An aspartate in a loop near the end of the target's chain sits at the edge of this binding site, offering its charged side chain and its backbone to a nanobody. The target is a winged helix-turn-helix transcriptional regulator from Candidatus Limadaptatus, possibly just one domain of it.

Target sequence: MEEKKFISICKALGDNNRMKIVKMLKKGSLCANDILKHLDCSQPTLSYHMKLLVESGIVRSRKQGLWTFYTVDRRVADNFAAHIVNVCTPAEELAKDADPAK

Starting nanobody: QVQLVESGGGLVQAGDSLRLSCAASGRTFSLYSMGWFRQALGKEREFVAVIVGSGVSTYYTDSVKGRFTISRDNAKNTVYLQMNSLKPEDTAVYYCARAGPNTDIDDFMRGEKLYWGQGTQVTVSS

Predicted complex (target, then binder):
Amino acid sequence: MEEKKFISICKALGDNNRMKIVKMLKKGSLCANDILKHLDCSQPTLSYHMKLLVESGIVRSRKQGLWTFYTVDRRVADNFAAHIVNVCTPAEELAKDADPAK
Amino acid sequence: QVQLVESGGGLVQAGDSLRLSCAASGRTFSLYSMGWFRQALGKEREFVAVIVGSGVSTYYTDSVKGRFTISRDNAKNTVYLQMNSLKPEDTAVYYCARAGPNTDIDDFMRGEKLYWGQGTQVTVSS
Repeated sequence: MEEKKFISICKALGDNNRMKIVKMLKKGSLCANDILKHLDCSQPTLSYHMKLLVESGIVRSRKQGLWTFYTVDRRVADNFAAHIVNVCTPAEELAKDADPAK
Repeated sequence: QVQLVESGGGLVQAGDSLRLSCAASGRTFSLYSMGWFRQALGKEREFVAVIVGSGVSTYYTDSVKGRFTISRDNAKNTVYLQMNSLKPEDTAVYYCARAGPNTDIDDFMRGEKLYWGQGTQVTVSS
């Protein structure tokens, strides 16, 4: 994962409301009205949060008729998780197994 | 050096099951995505399945969804491919593959930045 994209996702997830939103999306796609039912915020405030999540790439949006649905991008989430584990792994451990050049 | 040793291949009949195993060397097995590719005679090697290091996510090529299951045992440094309801078109050499430190899921599925095993033959007769 590119470092710039990784940092963008970290910034997007670094908020109490945005973490709550992402946790709600564990059940599948939700529209804005479904998300609002469980947050104490205005619709413009939710739109701001969804913009940050979508711009980071961790959340995808799709239009279906008059509705916008949101879901977690599973591949982006998996690549993000692998990047955190790599960043937090001691260099000594990585060096012993890191050579896919063959 | 990373070494990958596949086993469990063989000759079976359509509708049968096989379980492939791939033993990996190294201390950091659980950090890396592991998976399987296959190459039928006269065809390019194609992606079959991948499981992320933690085991929480799996991805499959469409033709094997619902029939094949990938799993891993990080205590044994081993990845498995359970192949059910085998078809003649599943006949191929199956290769175990391991991701490197910078190998994203999309890289893996394209067969890029991977360590490779030697392969095991699976033959499905009608």

Numbering runs sequentially along each chain, without an antibody scheme. The aspartate is the target's Asp97, and the nanobody meets it with CDR1, the first of its three binding loops. CDR2 and CDR3 cover a helix bearing the target's Arg74, Arg75, Asp78 and Asn79, and CDR3 also reaches the target's Pro100.

All structures and outcomes here are computed predictions, not measurements. Edits are always to the nanobody, and each mutant is built on and compared with the baseline, the best design so far.

The first mutant has asparagine in place of Gly26 in CDR1 and glutamate in place of Ser57 in CDR2. Gly26 has no lasting partner, while Ser57 hydrogen-bonds to the target's Arg74 and Asp78. Predicted affinity is far lower, and the complex cannot be modelled reliably. A longer, negative side chain beside Asp78 is a plausible cause, though the edits are not tested apart.

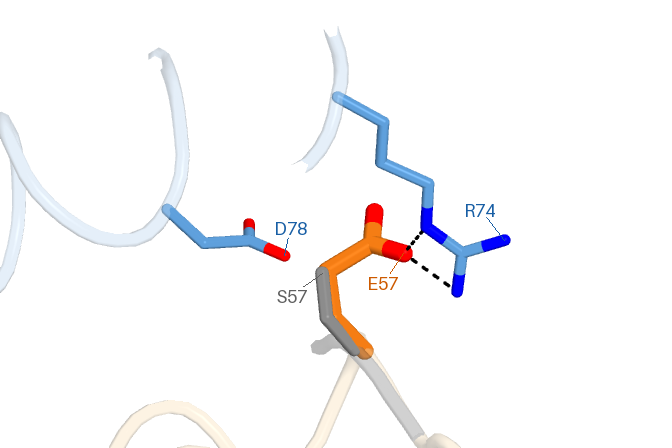
Glutamate in place of Ser57 near Arg74 and Asp78, with the old side chain gray, the new one orange and target residues blue. Dashes in these pictures mark polar contacts in a single prediction; the text follows the consensus of the predictions, so the two can differ.

Next comes leucine in place of Gly100, a CDR3 residue that only grazes the target's Pro100. The ranking is about the same. The leucine finds no consistent contact, so its added bulk apparently goes unused.

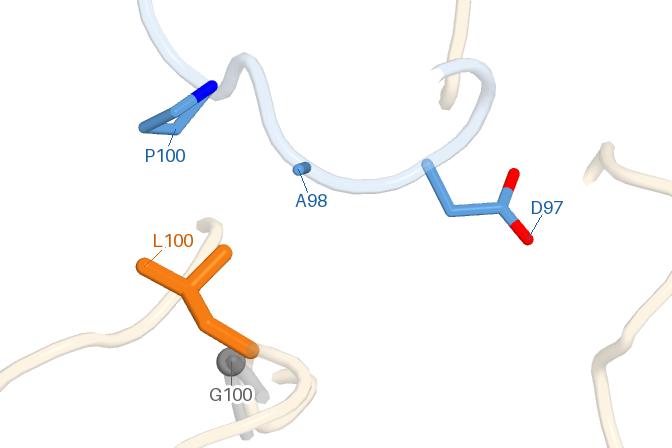
Leucine in place of Gly100, with the target's Asp97, Ala98 and Pro100.

Leucine in place of Gly26 is paired with phenylalanine in place of Tyr115. That CDR3 tyrosine hydrogen-bonds to the backbone of the target's Asp97 and rests on Pro100. Predicted affinity hardly moves. The nanobody shifts, bringing Leu26 against Asp97, while Phe115 loses steady contact and the nanobody's Asp104 gives up a bond to the backbone of the target's Met1. Gains and losses may cancel.

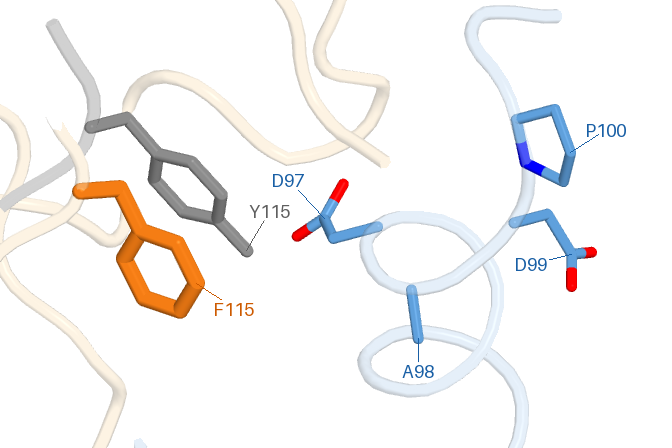
Phenylalanine in place of Tyr115, with the target's Asp97 through Pro100.

Another mutant has leucine in place of Arg27, whose positive charge in CDR1 lies close to the target's Lys96. It ranks level with the baseline. Leucine removes the like-charge pairing and leans on Lys96, but the nanobody's Tyr115 loses its bond to Asp97. Repulsion between flexible side chains may have cost little to begin with.

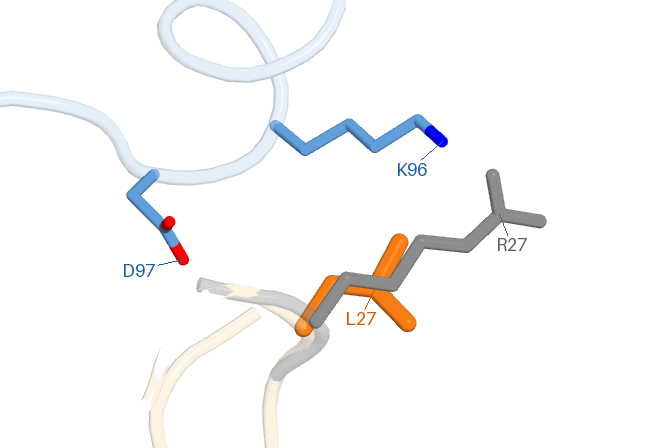
Leucine in place of Arg27, with the target's Lys96 and Asp97.

In CDR3, tyrosine goes in place of Lys113, which brushes the target's Pro100. No real change in affinity is predicted. The ring lies against the target's Lys102, and the Tyr115 bond to Asp97 again disappears. A contact at the very tip of the target's chain is probably worth little.

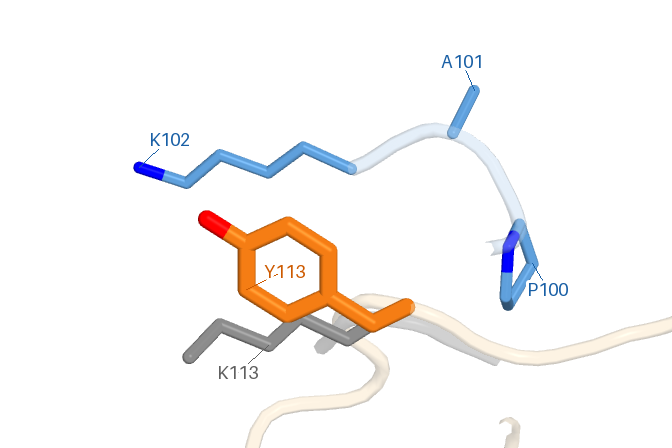
Tyrosine in place of Lys113, with the target's Pro100, Ala101 and Lys102.

Glutamate in place of Gly26 puts a charge where there is no regular target contact. The mutant ranks much as the baseline does. Glutamate finds no partner either, and Tyr115 once more lets go of Asp97, suggesting that this bond is easily spared.

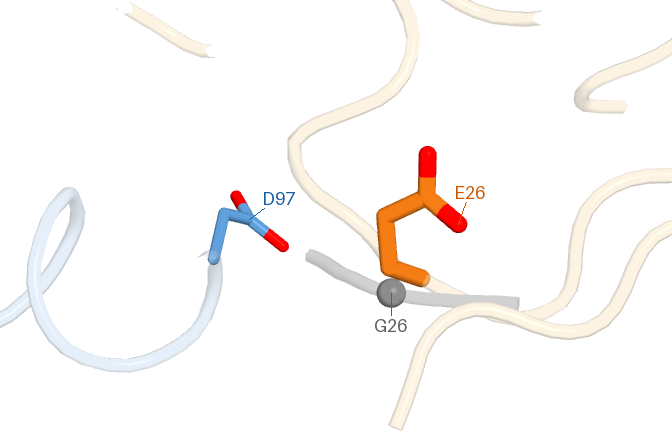
Glutamate in place of Gly26, with the target's Asp97.

Isoleucine in place of Leu31 reshapes a CDR1 side chain that sits against the target's Val85. Predicted affinity holds steady. Isoleucine keeps the contact, so this nonpolar spot seems to accept either shape.

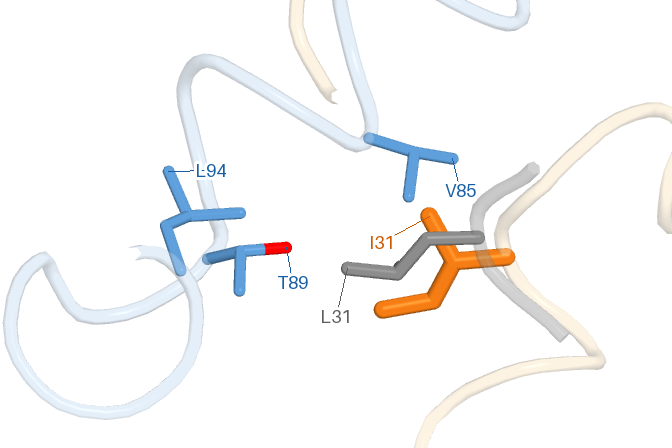
Isoleucine in place of Leu31, with the target's Val85, Thr89 and Leu94.

In CDR2, glutamate is tried in place of Thr58, which skims the target's Arg74. This mutant ranks neither better nor worse. The nanobody's Val56 gains a backbone hydrogen bond to Arg74, but the glutamate itself engages nothing. An opposite charge nearby in the structure does not guarantee a salt bridge.

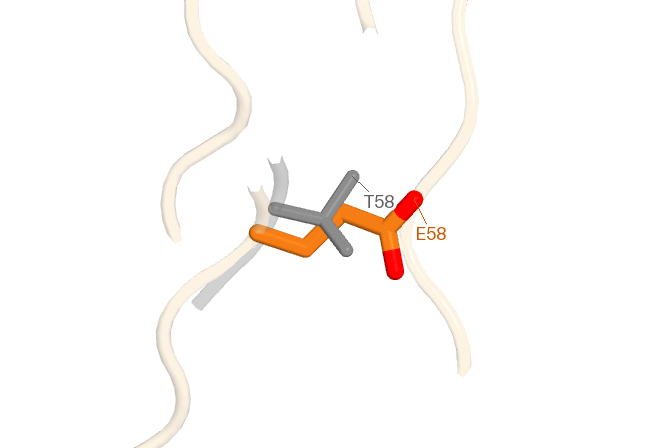
Glutamate in place of Thr58, with no target residue near enough to draw.

Two CDR1 edits follow together, proline in place of Gly26 and leucine in place of Ser30, where neither old residue holds a target contact. Predicted affinity is higher, and both edits enter the baseline. Leu30 settles against the target's Val85, and its backbone hydrogen-bonds to Asp97. Nearby, the nanobody's Thr28 now lies against Asp97 and its Phe29 against the target's Thr89 and Glu93, while Tyr115 releases the Asp97 backbone. Leucine plausibly covers a nonpolar patch, and proline, though it makes no steady contact, may stiffen the loop. The credit cannot be divided between them.

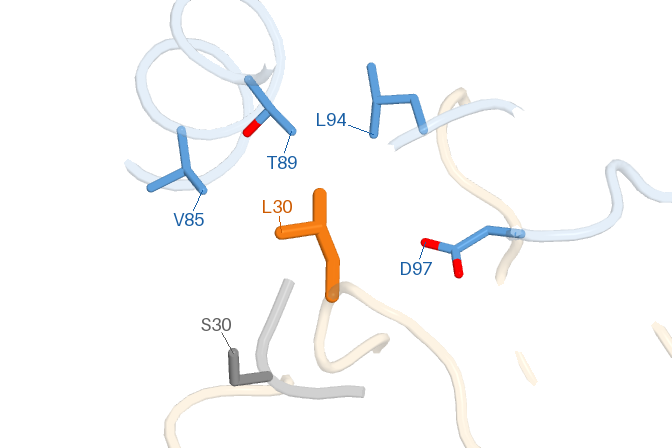
Leucine in place of Ser30, with the target's Val85, Thr89, Leu94 and Asp97.

The next mutant has glutamate in place of Tyr32, a CDR1 residue that both rests on the target's Asp97 and hydrogen-bonds to it. It ranks far worse, with no trustworthy placement on the target. The likely trouble is losing the ring and its hydroxyl while setting one negative charge against another.

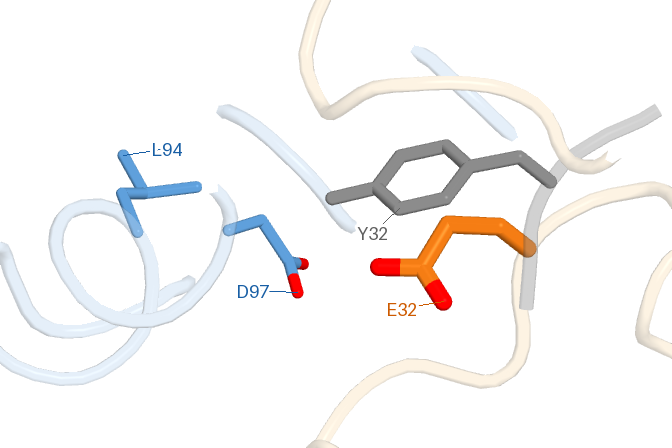
Glutamate in place of Tyr32, with the target's Leu94 and Asp97.

Aspartate in place of Tyr115 tests a residue that now hydrogen-bonds to the backbone of the target's Ala98 and Asp99 and lies along Asp99 and Pro100. Predicted affinity falls sharply, and the binding arrangement becomes uncertain. Aspartate probably cannot cover the surface that the ring did, and Asp99 may repel it.

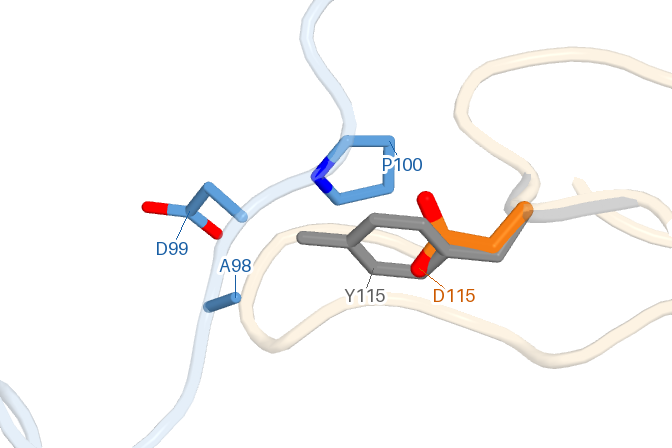
Aspartate in place of Tyr115, laid onto the earlier design's pose, with the target's Ala98, Asp99 and Pro100.

Glycine in place of Tyr59 is combined with phenylalanine in place of Tyr115, the ring on the target's end loop. In CDR2, Tyr59 lies on the target's Arg75 and hydrogen-bonds to its backbone and to Asp78. The pair ranks worse. Gly59 keeps none of these contacts, and the nanobody's Asp104 no longer nestles against the target's Met1. Phe115 still covers Ala98 through Pro100 but has no hydroxyl to bond with. Removing Tyr59 looks the larger loss, although either edit could contribute.

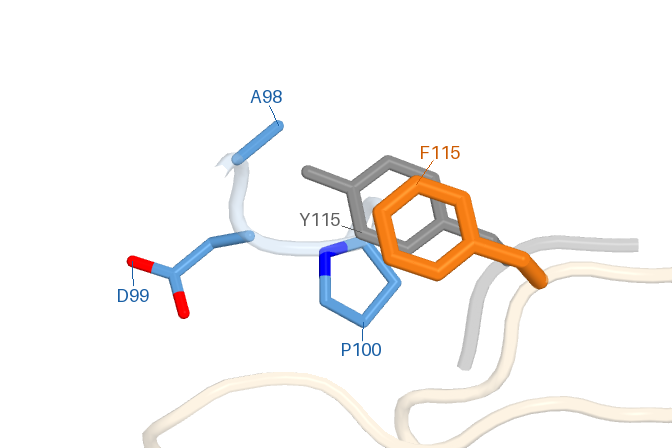
Phenylalanine in place of Tyr115, with the target's Ala98, Asp99 and Pro100.

Methionine in place of Phe29 comes with glycine in place of Asp104. Phe29 touches the target's Thr89 and Glu93 and bonds to Asp97 through its backbone. Asp104, in CDR3, touches the target's Met1 and Asn79 and bonds to the Met1 backbone. Predicted affinity is much lower, and no dependable complex emerges. Separate parts of the interface are disturbed at once, so either edit, or both, may be responsible.

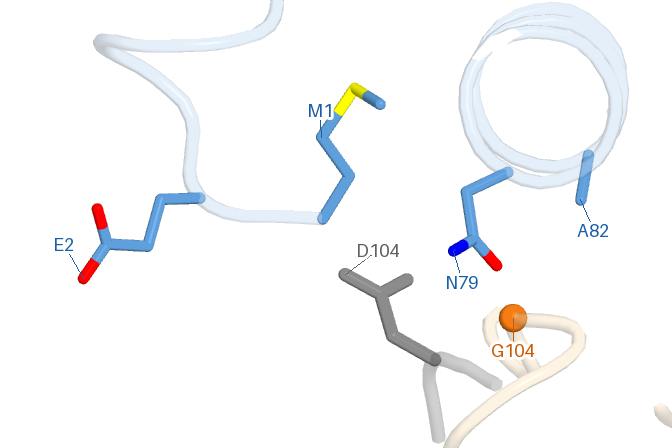
Glycine in place of Asp104, with the target's Met1, Glu2, Asn79 and Ala82.

Tryptophan in place of Tyr115 changes the ring lying along the target's Asp99 and Pro100. This mutant ranks better and becomes the baseline. Trp115 spreads over Ala98, Asp99 and Pro100 and keeps a hydrogen bond to the Ala98 backbone, while the nanobody's Lys113 comes to rest on the target's Ala101. Tryptophan seems to combine a broad face with a hydrogen-bond donor, whereas phenylalanine offers only a ring and aspartate offers neither.

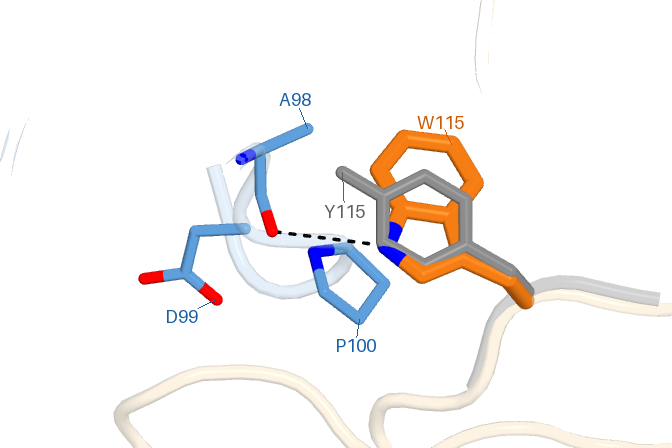
Tryptophan in place of Tyr115, with the target's Ala98, Asp99 and Pro100.

Lysine in place of Tyr32 puts a positive charge where the ring touches and bonds to the target's Asp97. Predicted affinity is lower. Lys32 scarcely reaches Asp97, which instead forms a salt bridge with the nanobody's Arg98. Leu30 gains contact with the target's Asn86 and Thr89, but the backbone bonds from Phe29 and Leu30 to Asp97 are lost, as is the bond from Arg98 to the target's Ala98 backbone. Since both charges fare worse here, tyrosine's shape and hydroxyl probably help hold CDR1 around Asp97.

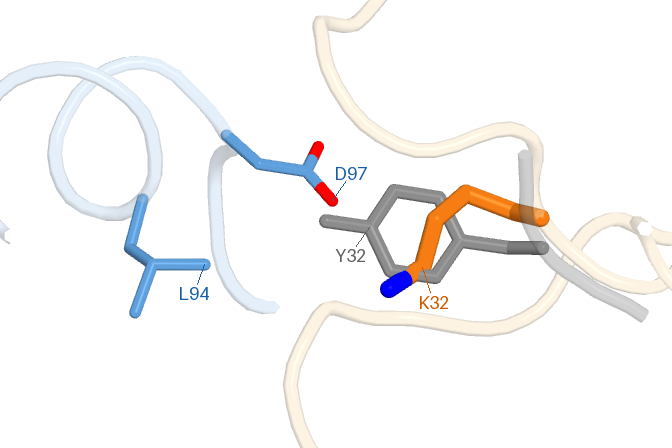
Lysine in place of Tyr32, with the target's Leu94 and Asp97.

Tryptophan in place of Phe29 enlarges the ring that meets the target's Thr89 and Glu93. The design ranks worse. Trp29 keeps those contacts but loses the backbone bond to Asp97. In CDR3, Arg98 and Lys113 part from the target's Ala98 and Ala101, respectively. The bulkier ring may nudge the target's loop out of position.

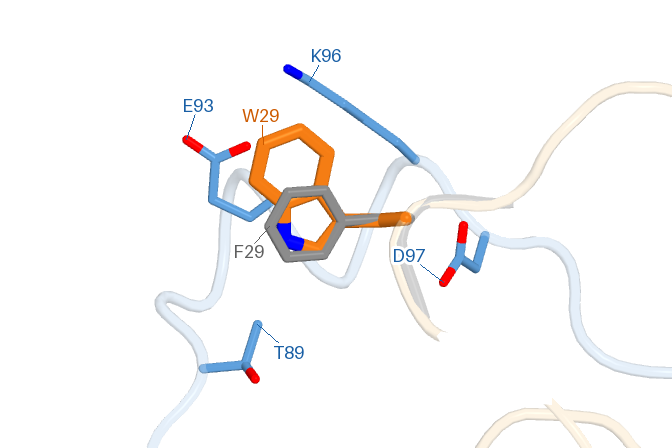
Tryptophan in place of Phe29, with the target's Thr89, Glu93, Lys96 and Asp97.

Serine in place of Leu30 is paired with glutamate in place of Lys113. Leu30 sits against the target's Val85 and Leu94 and bonds to Asp97 by its backbone, while Lys113 touches the target's Ala101. A large drop in affinity is predicted. The nanobody shifts, with Ser30 bonding to the target's Thr89 and Glu93 and Glu113 just brushing Pro100. Its Phe29 picks up the target's Pro90 and a backbone bond to Glu93, and its Asn102 bonds to Asn86, but Thr28, Phe29 and Tyr32 all lose contacts with Asp97. The new bonds apparently cannot replace leucine's nonpolar fit, though added negative charge near the acidic loop may also hurt.

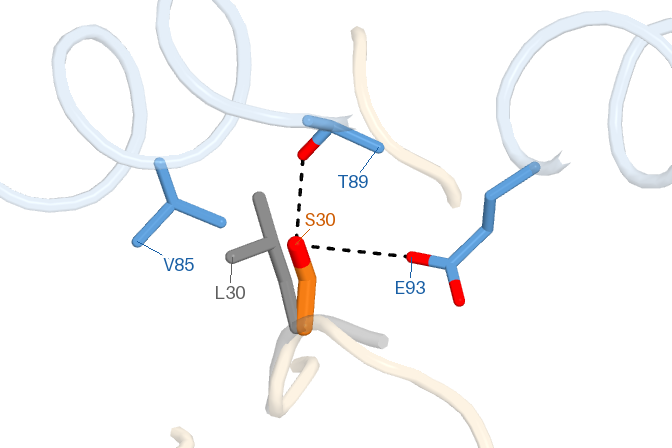
Serine in place of Leu30, with the old binder laid onto the new pose and the target's Val85, Thr89 and Glu93 drawn.

In CDR3, valine in place of Ile105 accompanies glutamate in place of Leu114. Ile105 fits against the target's Arg75, Asp78 and Asn79 and bonds to Asn79 through its backbone, while Leu114 only grazes the target's Pro100. The mutant ranks far worse and cannot be placed with confidence. Valine may leave a gap against the helix, or glutamate may sit poorly near the acidic loop; the pair cannot tell us which.

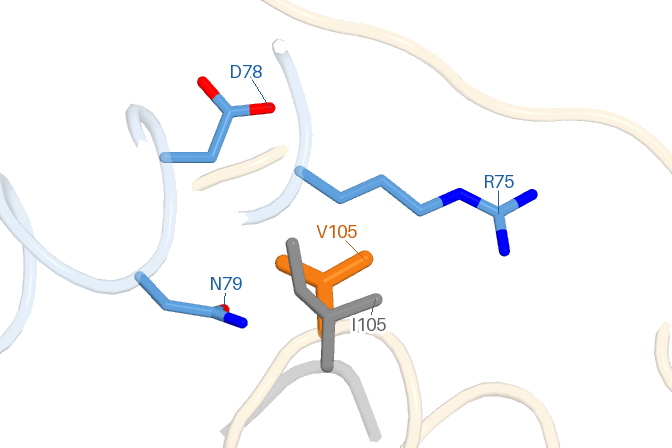
Valine in place of Ile105, with the target's Arg75, Asp78 and Asn79.

The best design overall carries proline in place of Gly26, leucine in place of Ser30 and tryptophan in place of Tyr115. Its predicted affinity is far higher than that of the starting nanobody, and its modelled interface is moderately confident.

Final nanobody: QVQLVESGGGLVQAGDSLRLSCAASPRTFLLYSMGWFRQALGKEREFVAVIVGSGVSTYYTDSVKGRFTISRDNAKNTVYLQMNSLKPEDTAVYYCARAGPNTDIDDFMRGEKLWWGQGTQVTVSS

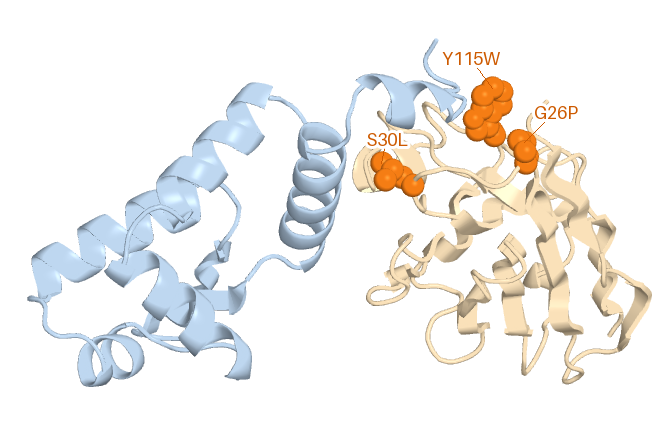
The whole final complex, with the target pale blue, the binder pale orange and side chains that differ from the start as orange spheres.

For this target, the predictions favor a CDR1 that surrounds Asp97 with backbone hydrogen bonds and a tyrosine at nanobody position 32. They prefer phenylalanine to tryptophan at 29, and the best design pairs proline at 26 with leucine at 30, against the target's Val85 and Leu94. Either leucine or isoleucine serves at 31. Position 115 does best with a large aromatic side chain that can donate a hydrogen bond to the target's backbone at Ala98.

On the helix from Arg74 to Asn79, the predictions favor keeping the nanobody's small polar Ser57, aromatic Tyr59, nonpolar Ile105 and Asp104, although these were changed only alongside other edits. Its Asp106, which forms a salt bridge with Arg75, is untested. The things to avoid are a charge of either sign at 32, aspartate at 115 and, less certainly, other acidic side chains facing the target's Asp78 or its acidic loop. Single edits at the fringe, at nanobody positions 27, 58, 100 and 113, bring no predicted gain, even when they add a contact.